Minibinder mutations against a DUF3168 domain-containing protein

The target is a DUF3168 domain-containing protein from Hyphomicrobiales.

Target sequence: MDPVLELQGAIIQRLRSFPALVSLIGQRSYDNPPTNDQGQVSPSIFPYVSVGASSAQQANVDCIFADDIIFQLDVWSIEPAKKQMRDIANAVRLATRGWEPALASNALVTFDYWRTDYIQDGAINHASIRYTAIIEQP

Starting binder sequence: SEALRRLKAAQRDARHAALKVVHKRRRGIDDGGVLDDDARRALRTYRDAFRAFRESSRDPAEVRRQEEQARALSGAVEKLLQ

The two are predicted to dock like this:
Amino acid sequence: MDPVLELQGAIIQRLRSFPALVSLIGQRSYDNPPTNDQGQVSPSIFPYVSVGASSAQQANVDCIFADDIIFQLDVWSIEPAKKQMRDIANAVRLATRGWEPALASNALVTFDYWRTDYIQDGAINHASIRYTAIIEQP
Amino acid sequence: SEALRRLKAAQRDARHAALKVVHKRRRGIDDGGVLDDDARRALRTYRDAFRAFRESSRDPAEVRRQEEQARALSGAVEKLLQ
Repeated sequence: MDPVLELQGAIIQRLRSFPALVSLIGQRSYDNPPTNDQGQVSPSIFPYVSVGASSAQQANVDCIFADDIIFQLDVWSIEPAKKQMRDIANAVRLATRGWEPALASNALVTFDYWRTDYIQDGAINHASIRYTAIIEQP
Repeated sequence: SEALRRLKAAQRDARHAALKVVHKRRRGIDDGGVLDDDARRALRTYRDAFRAFRESSRDPAEVRRQEEQARALSGAVEKLLQ
């Protein structure tokens, strides 16, 4: 299985089962959020978390085969104040703090929080939460 | 066999220790050589596990496969840690 896809599945499952985050956004942790016929995310979907742009870079050492991954989650809020976005970003970090993704097909070597960037995206409050991982492919 | 299981666990640990050294170097993290020392220890443990497996095994083809892997992994880790 693709290492990034497997990591994503574990993280989404974790977010959808973490009480502090569920209390803020319910089950609205998505790969891609639902969209209307015009490809737009309806206001009724906000606030939500989605998988953002991720990268995988070869991290091989001669006979050792692995990917060095940057994995991104995006928090989206349309509240005028920034508090809702900040509370959700904090809950996402708490959901993953001290937690290790369980992977069935690939071998997790590391999984660490890296950084959060807070972004004003027009009228939308946005947090980009990034993690690093090293995953060995068997 | 138990010796083969221990050998495979030690091999995995050595691979993962080496990958952590690569990761810290790419990110410019200065840990004072802690991960490098961990990789050296993991390699020693792996070599010891191979020796024990070789002494206990009755499968020459498996010994040969594991010896080839041990040479390759030892070379990779030593080159990394130079």

All structures and binding effects described here come from computation rather than measurement.

The first candidate carries Val22Pro, in helix 1 of the binder, and predicted binding is essentially unchanged. Val22 packs against the target's Val61, whereas proline makes no lasting contact. Elsewhere, the binder's Ala76 reaches target Ile64, and its Lys79 settles against target Val61 and Asp62, which may make up for the loss. The starting sequence remains the working design.

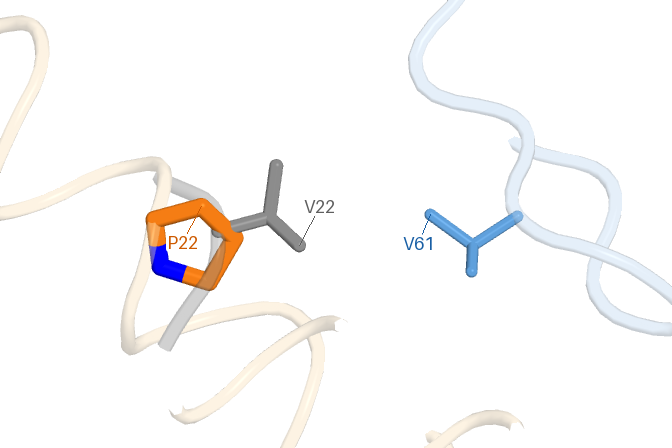
Val22Pro beside target Val61, with the old side chain in gray, the new one in orange and target residues in blue. Here and below, any dashes link polar atoms that lie close in one sampled model; the description keeps to bonds found in a majority of the models.

Arg26Asn, one turn further along helix 1, is predicted to strengthen binding. The arginine hydrogen-bonds to the backbone of target Gln58 and lies against Ala59. Asparagine gives up both and instead hydrogen-bonds to target Asp68. A short amide can donate to that carboxylate with less flexibility to lose than arginine has, which may explain the gain. Asn26 becomes part of the working design.

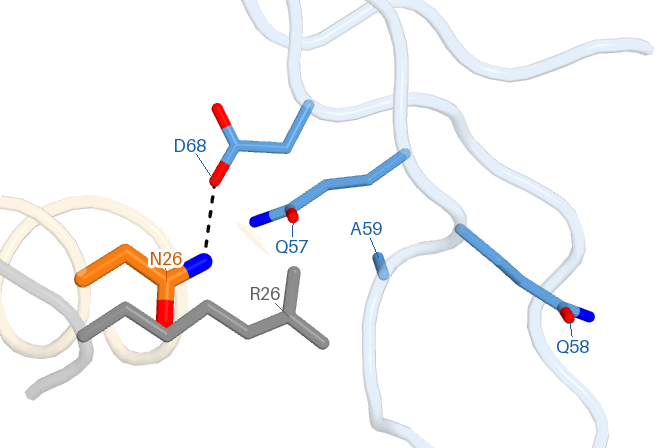
Arg26Asn with target Gln57, Gln58, Ala59 and Asp68.

With Arg15Leu, also in helix 1, predicted affinity decreases sharply. Arg15 packs against target Ile64 and Glu136 and forms a salt bridge with the glutamate. Leucine offers hydrocarbon but no positive charge, so the missing salt bridge is a likely cause. The candidate has no reliable modelled placement on the target, and Arg15 stays.

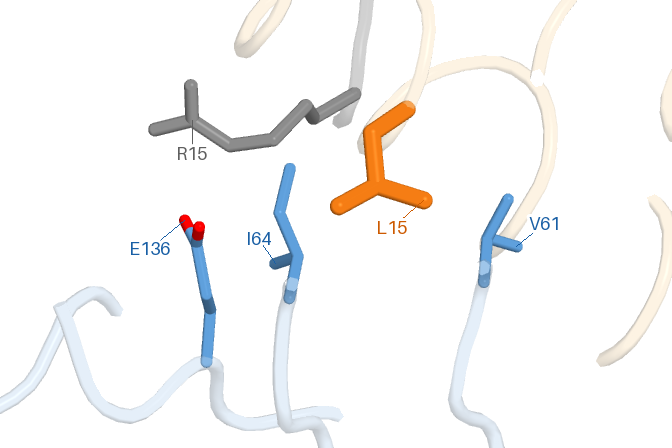
Arg15Leu with target Val61, Ile64 and Glu136.

The next candidate, Arg12Asn in helix 1, is predicted to bind more weakly. Arg12 has no persistent partner on the target, and asparagine only grazes target Glu136, so direct contacts do not explain the result. Losing a positive charge near that glutamate could matter, as could asparagine's poorer fit in a helix. The mutation is dropped.

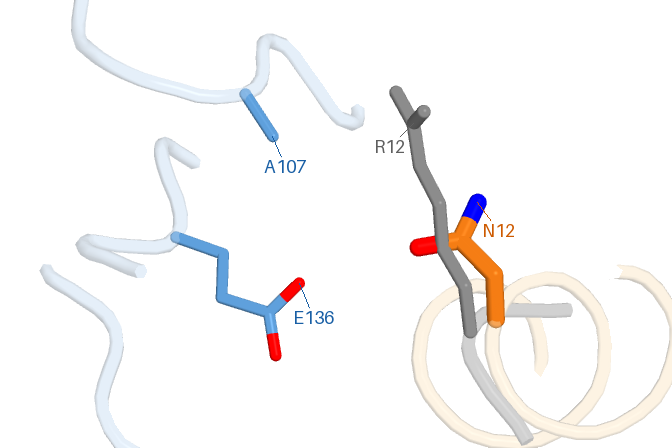
Arg12Asn with target Ala107 and Glu136.

Leu73Met, in the binder's helix 3, is computed to be unfavorable. In the working design, Leu73 rests on target Cys63 and Ile64, while methionine keeps only Ile64. Both side chains are hydrophobic, but branched leucine may fit this patch more closely than a flexible, linear chain. Leucine is retained.

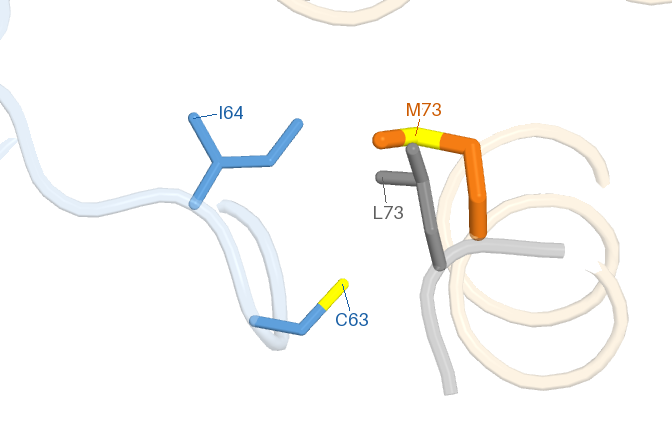
Leu73Met with target Cys63 and Ile64.

Leu73Phe, at the same position, is predicted to weaken binding. Phenylalanine also keeps Ile64 and loses Cys63, and a salt bridge between binder Lys79 and target Asp62 disappears. The rigid ring may shift how helix 3 sits, which again suggests that shape matters here as well as hydrophobicity. The working design stays as it is.

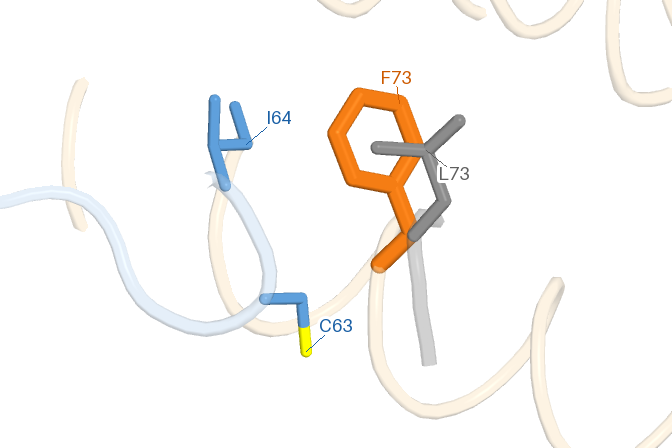
Leu73Phe with target Cys63 and Ile64.

For the neighboring mutation Ala72Trp, predicted binding is reduced. Alanine only brushes target Cys63, and the far larger tryptophan does no more. The added bulk brings no new packing, although the contacts leave the decline itself unexplained. Ala72 is kept.

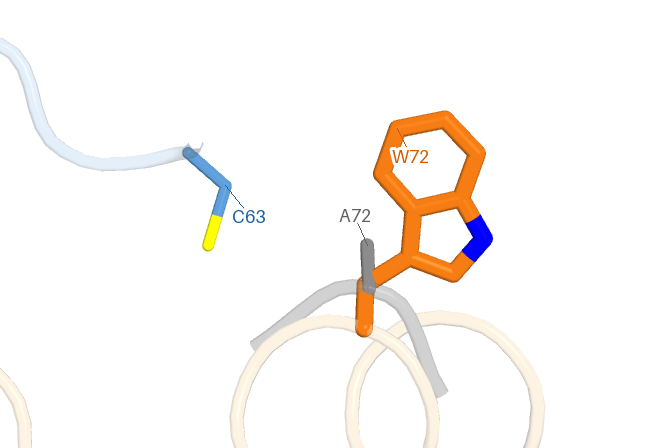
Ala72Trp with target Cys63.

Back in helix 1, Ala18Asn is predicted to bind much more weakly. Ala18 makes only glancing contact with target Ile64, yet with asparagine the model finds no dependable binding arrangement. A larger, polar group may be hard to accommodate beside this hydrophobic residue, and it may also destabilize the helix. The working design keeps alanine.

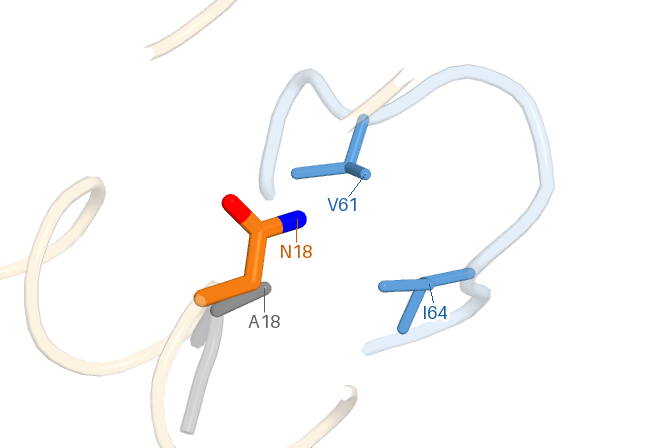
Ala18Asn with target Val61 and Ile64.

Arg15Tyr is computed to be strongly unfavorable. As with leucine, the binder's position on the target becomes uncertain, so no new contacts can be assigned. Tyrosine can donate a hydrogen bond, but it cannot reproduce arginine's salt bridge to target Glu136. Polarity without charge appears insufficient, and the mutation is not kept.

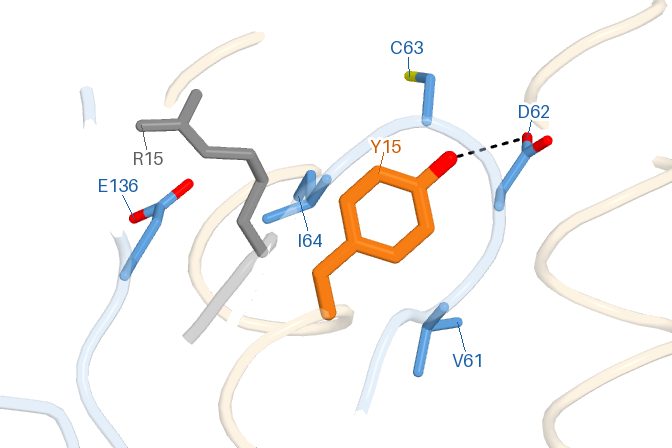
Arg15Tyr with target Val61, Asp62, Cys63, Ile64 and Glu136.

With Arg12Ser, predicted affinity decreases. Neither arginine nor serine holds a stable contact with the target, so the reason is again indirect. Serine and asparagine both remove a positive charge and both favor helices less than arginine does, and these candidates cannot separate the two effects. Arg12 remains.

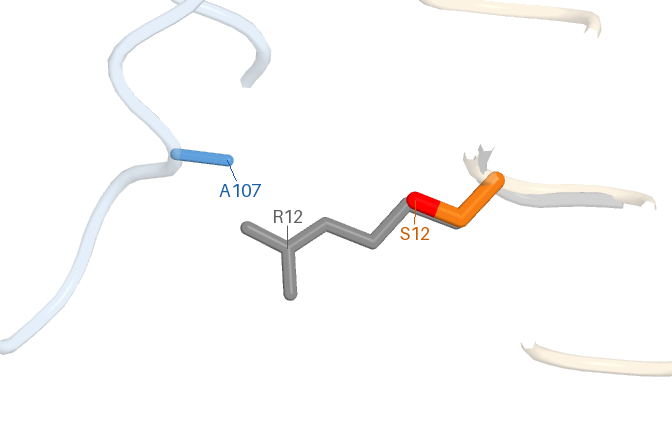
Arg12Ser with target Ala107.

His23Val, in helix 1, is predicted to bind more tightly. Histidine packs against target Thr132 and Ile134, whereas valine packs against Ile134 and Asp68. Its neighbors adjust too. Binder Leu19 trades target Val109 and Ile134 for Glu136, binder Val22 gains target Ala59, and binder Asn26 loses its hydrogen bond to Asp68. A compact nonpolar side chain may let the helix settle more comfortably on the target's strands, enough to outweigh that lost bond. Val23 joins Asn26 in the working design.

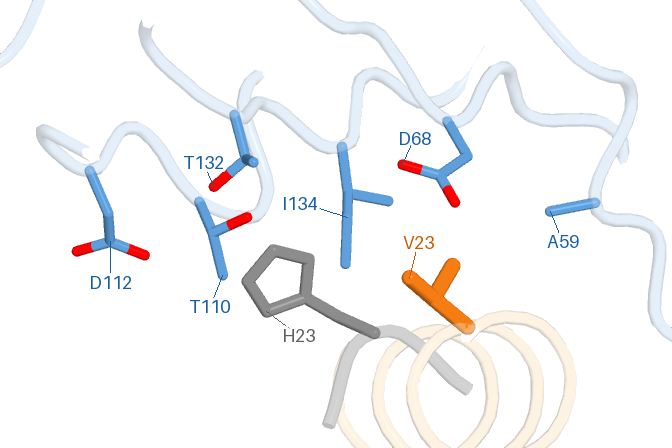
His23Val with target Ala59, Asp68, Thr110, Asp112, Thr132 and Ile134.

After His16Asp, in helix 1, predicted binding is about the same. Histidine packs on target Val109 and hydrogen-bonds to Glu136, and aspartate preserves only the Val109 contact. Binder Arg15 also stops packing against Glu136, but binder Arg12 forms a new salt bridge to it. That pairing may offset the cost of bringing an acid near the glutamate. The working design keeps His16.

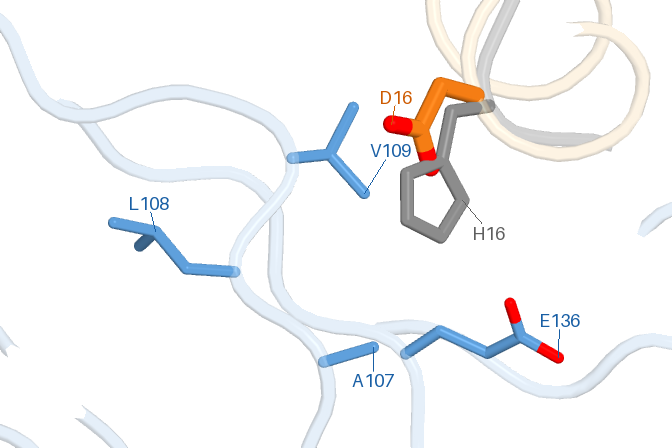
His16Asp with target Ala107, Leu108, Val109 and Glu136.

Leu19Trp, in the middle of the binding face of helix 1, is predicted to weaken binding greatly. Leucine sits against target Ile64, Ala66 and Glu136. Tryptophan keeps these and adds Phe65 and Val109, but the surrounding binder residues lose ground. Arg15 no longer packs on Glu136, His16 loses its hydrogen bond to that residue, and Lys20 comes away from Val109. The large ring probably gains its own contacts by displacing its neighbors. Leu19 stays.

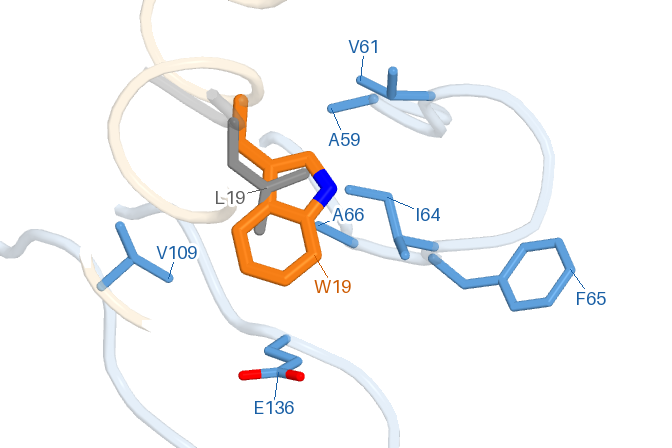
Leu19Trp with target Ala59, Val61, Ile64, Phe65, Ala66, Val109 and Glu136.

For Leu19Arg, predicted affinity decreases steeply. No convincing bound arrangement emerges to replace leucine's packing. Although target Glu136 is nearby, arginine would have to fit a long, charged side chain against nonpolar Ile64 and Ala66. Together with the tryptophan result, this suggests a site suited to a hydrophobic residue of moderate size. The candidate is set aside.

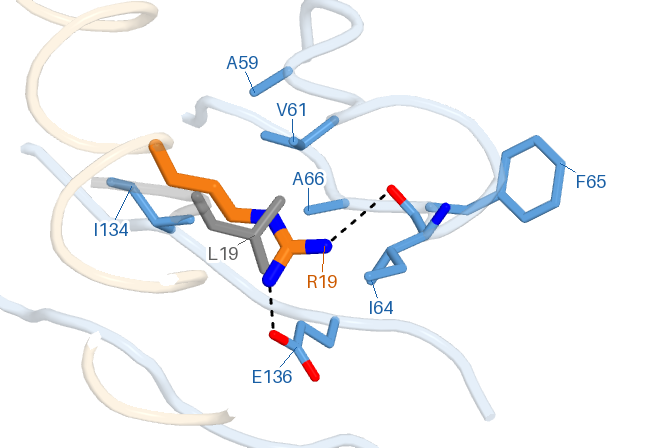
Leu19Arg with target Ala59, Val61, Ile64, Phe65, Ala66, Ile134 and Glu136.

With Arg15Phe, predicted binding is greatly reduced. Phenylalanine packs on target Val61 and Ile64 and gives up Glu136 altogether. Binder Leu19 shifts from Ile64 and Glu136 to Asn60 and Val61, and binder Val22 loses target Ala59. Leucine, tyrosine and phenylalanine all lack arginine's charge, which supports the inference that its salt bridge holds helix 1 in place. Arg15 is retained.

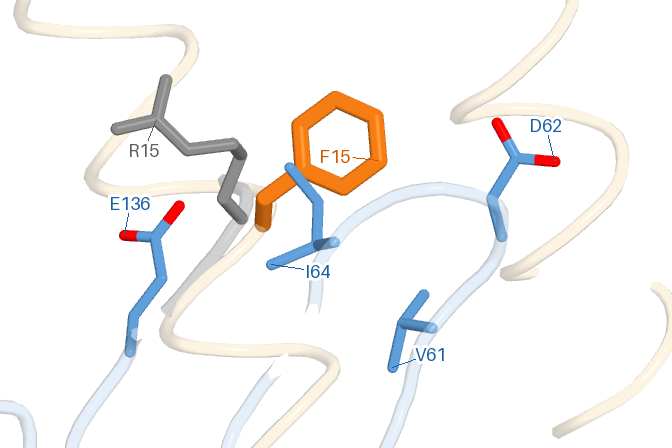
Arg15Phe with target Val61, Asp62, Ile64 and Glu136.

Leu73Ala, in helix 3, is predicted to bind more weakly. In the current working design, Leu73 touches target Ile64 only lightly. Alanine loses even that, and binder Arg15 stops packing against target Glu136. Since methionine, phenylalanine and alanine all fall short, leucine's particular shape may support the nearby interface or the binder's own fold. The mutation is not carried forward.

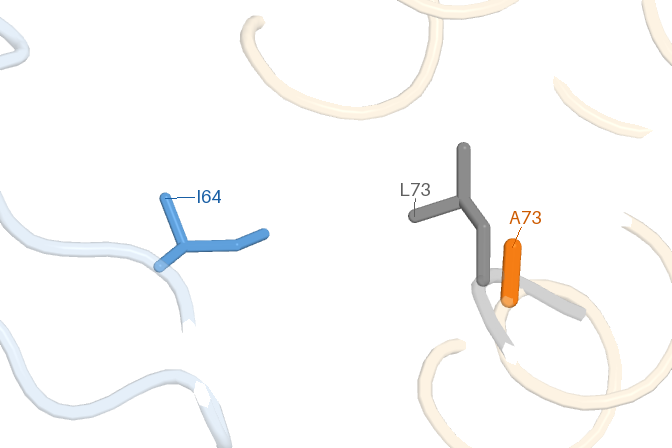
Leu73Ala with target Ile64.

Glu62Ala, also in the binder's helix 3, is computed to be roughly neutral. Neither side chain makes a lasting contact with the target, consistent with a position outside the interface. The working design keeps Glu62.

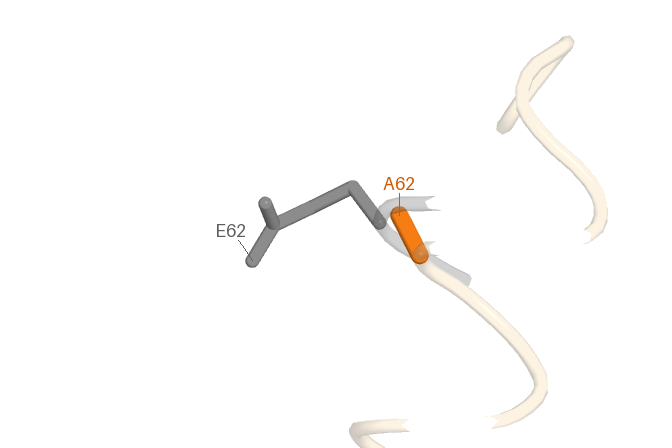
Glu62Ala in the binder, with no target residue close enough to be drawn.

The best design overall combines Arg26Asn and His23Val. It is predicted to bind much more tightly than the starting design, and its interface is modelled with confidence.

Final binder sequence: SEALRRLKAAQRDARHAALKVVVKRNRGIDDGGVLDDDARRALRTYRDAFRAFRESSRDPAEVRRQEEQARALSGAVEKLLQ

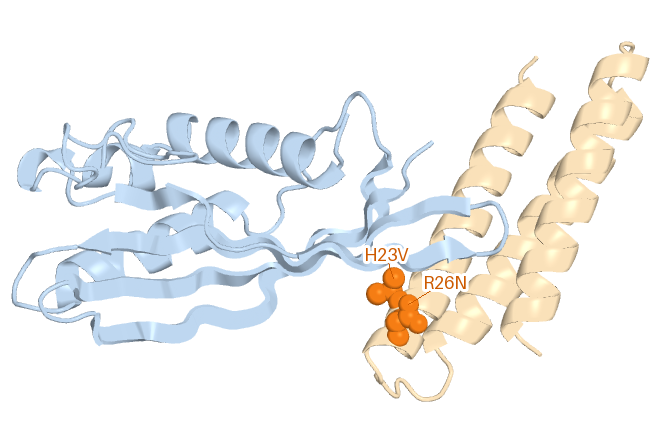
The final complex, with the target in pale blue, the binder in pale orange and the side chains that differ from the start as orange spheres.

For this target, the predictions favor a binder whose helix 1 lays compact hydrophobic side chains across the target's strands, with positive residues on either side. Position 15 favors arginine, which packs on target Ile64 and pairs with Glu136. Position 19 favors leucine against target Ile64, Ala66 and Glu136, and position 23 favors valine over histidine against Asp68 and Ile134. Asparagine is preferred to arginine at 26, although it has no steady target contact in the final design.

The rest of the modelled interface comes from binder His16 on target Val109 and Glu136, Lys20 on Val109 and Thr110, Val22 on Ala59 and Val61, Arg27 on Thr132 with a salt bridge to Asp68, and Ala76 on Asp62. Positions 20, 27 and 76 are untested, while 16, 22 and 62 each tolerate the one replacement tried.

The predictions argue most strongly against an uncharged residue at binder position 15, a bulky or charged one at 19, and asparagine in place of the small Ala18. They also favor keeping Arg12, Ala72 and Leu73, even though these make little or no direct contact with the target.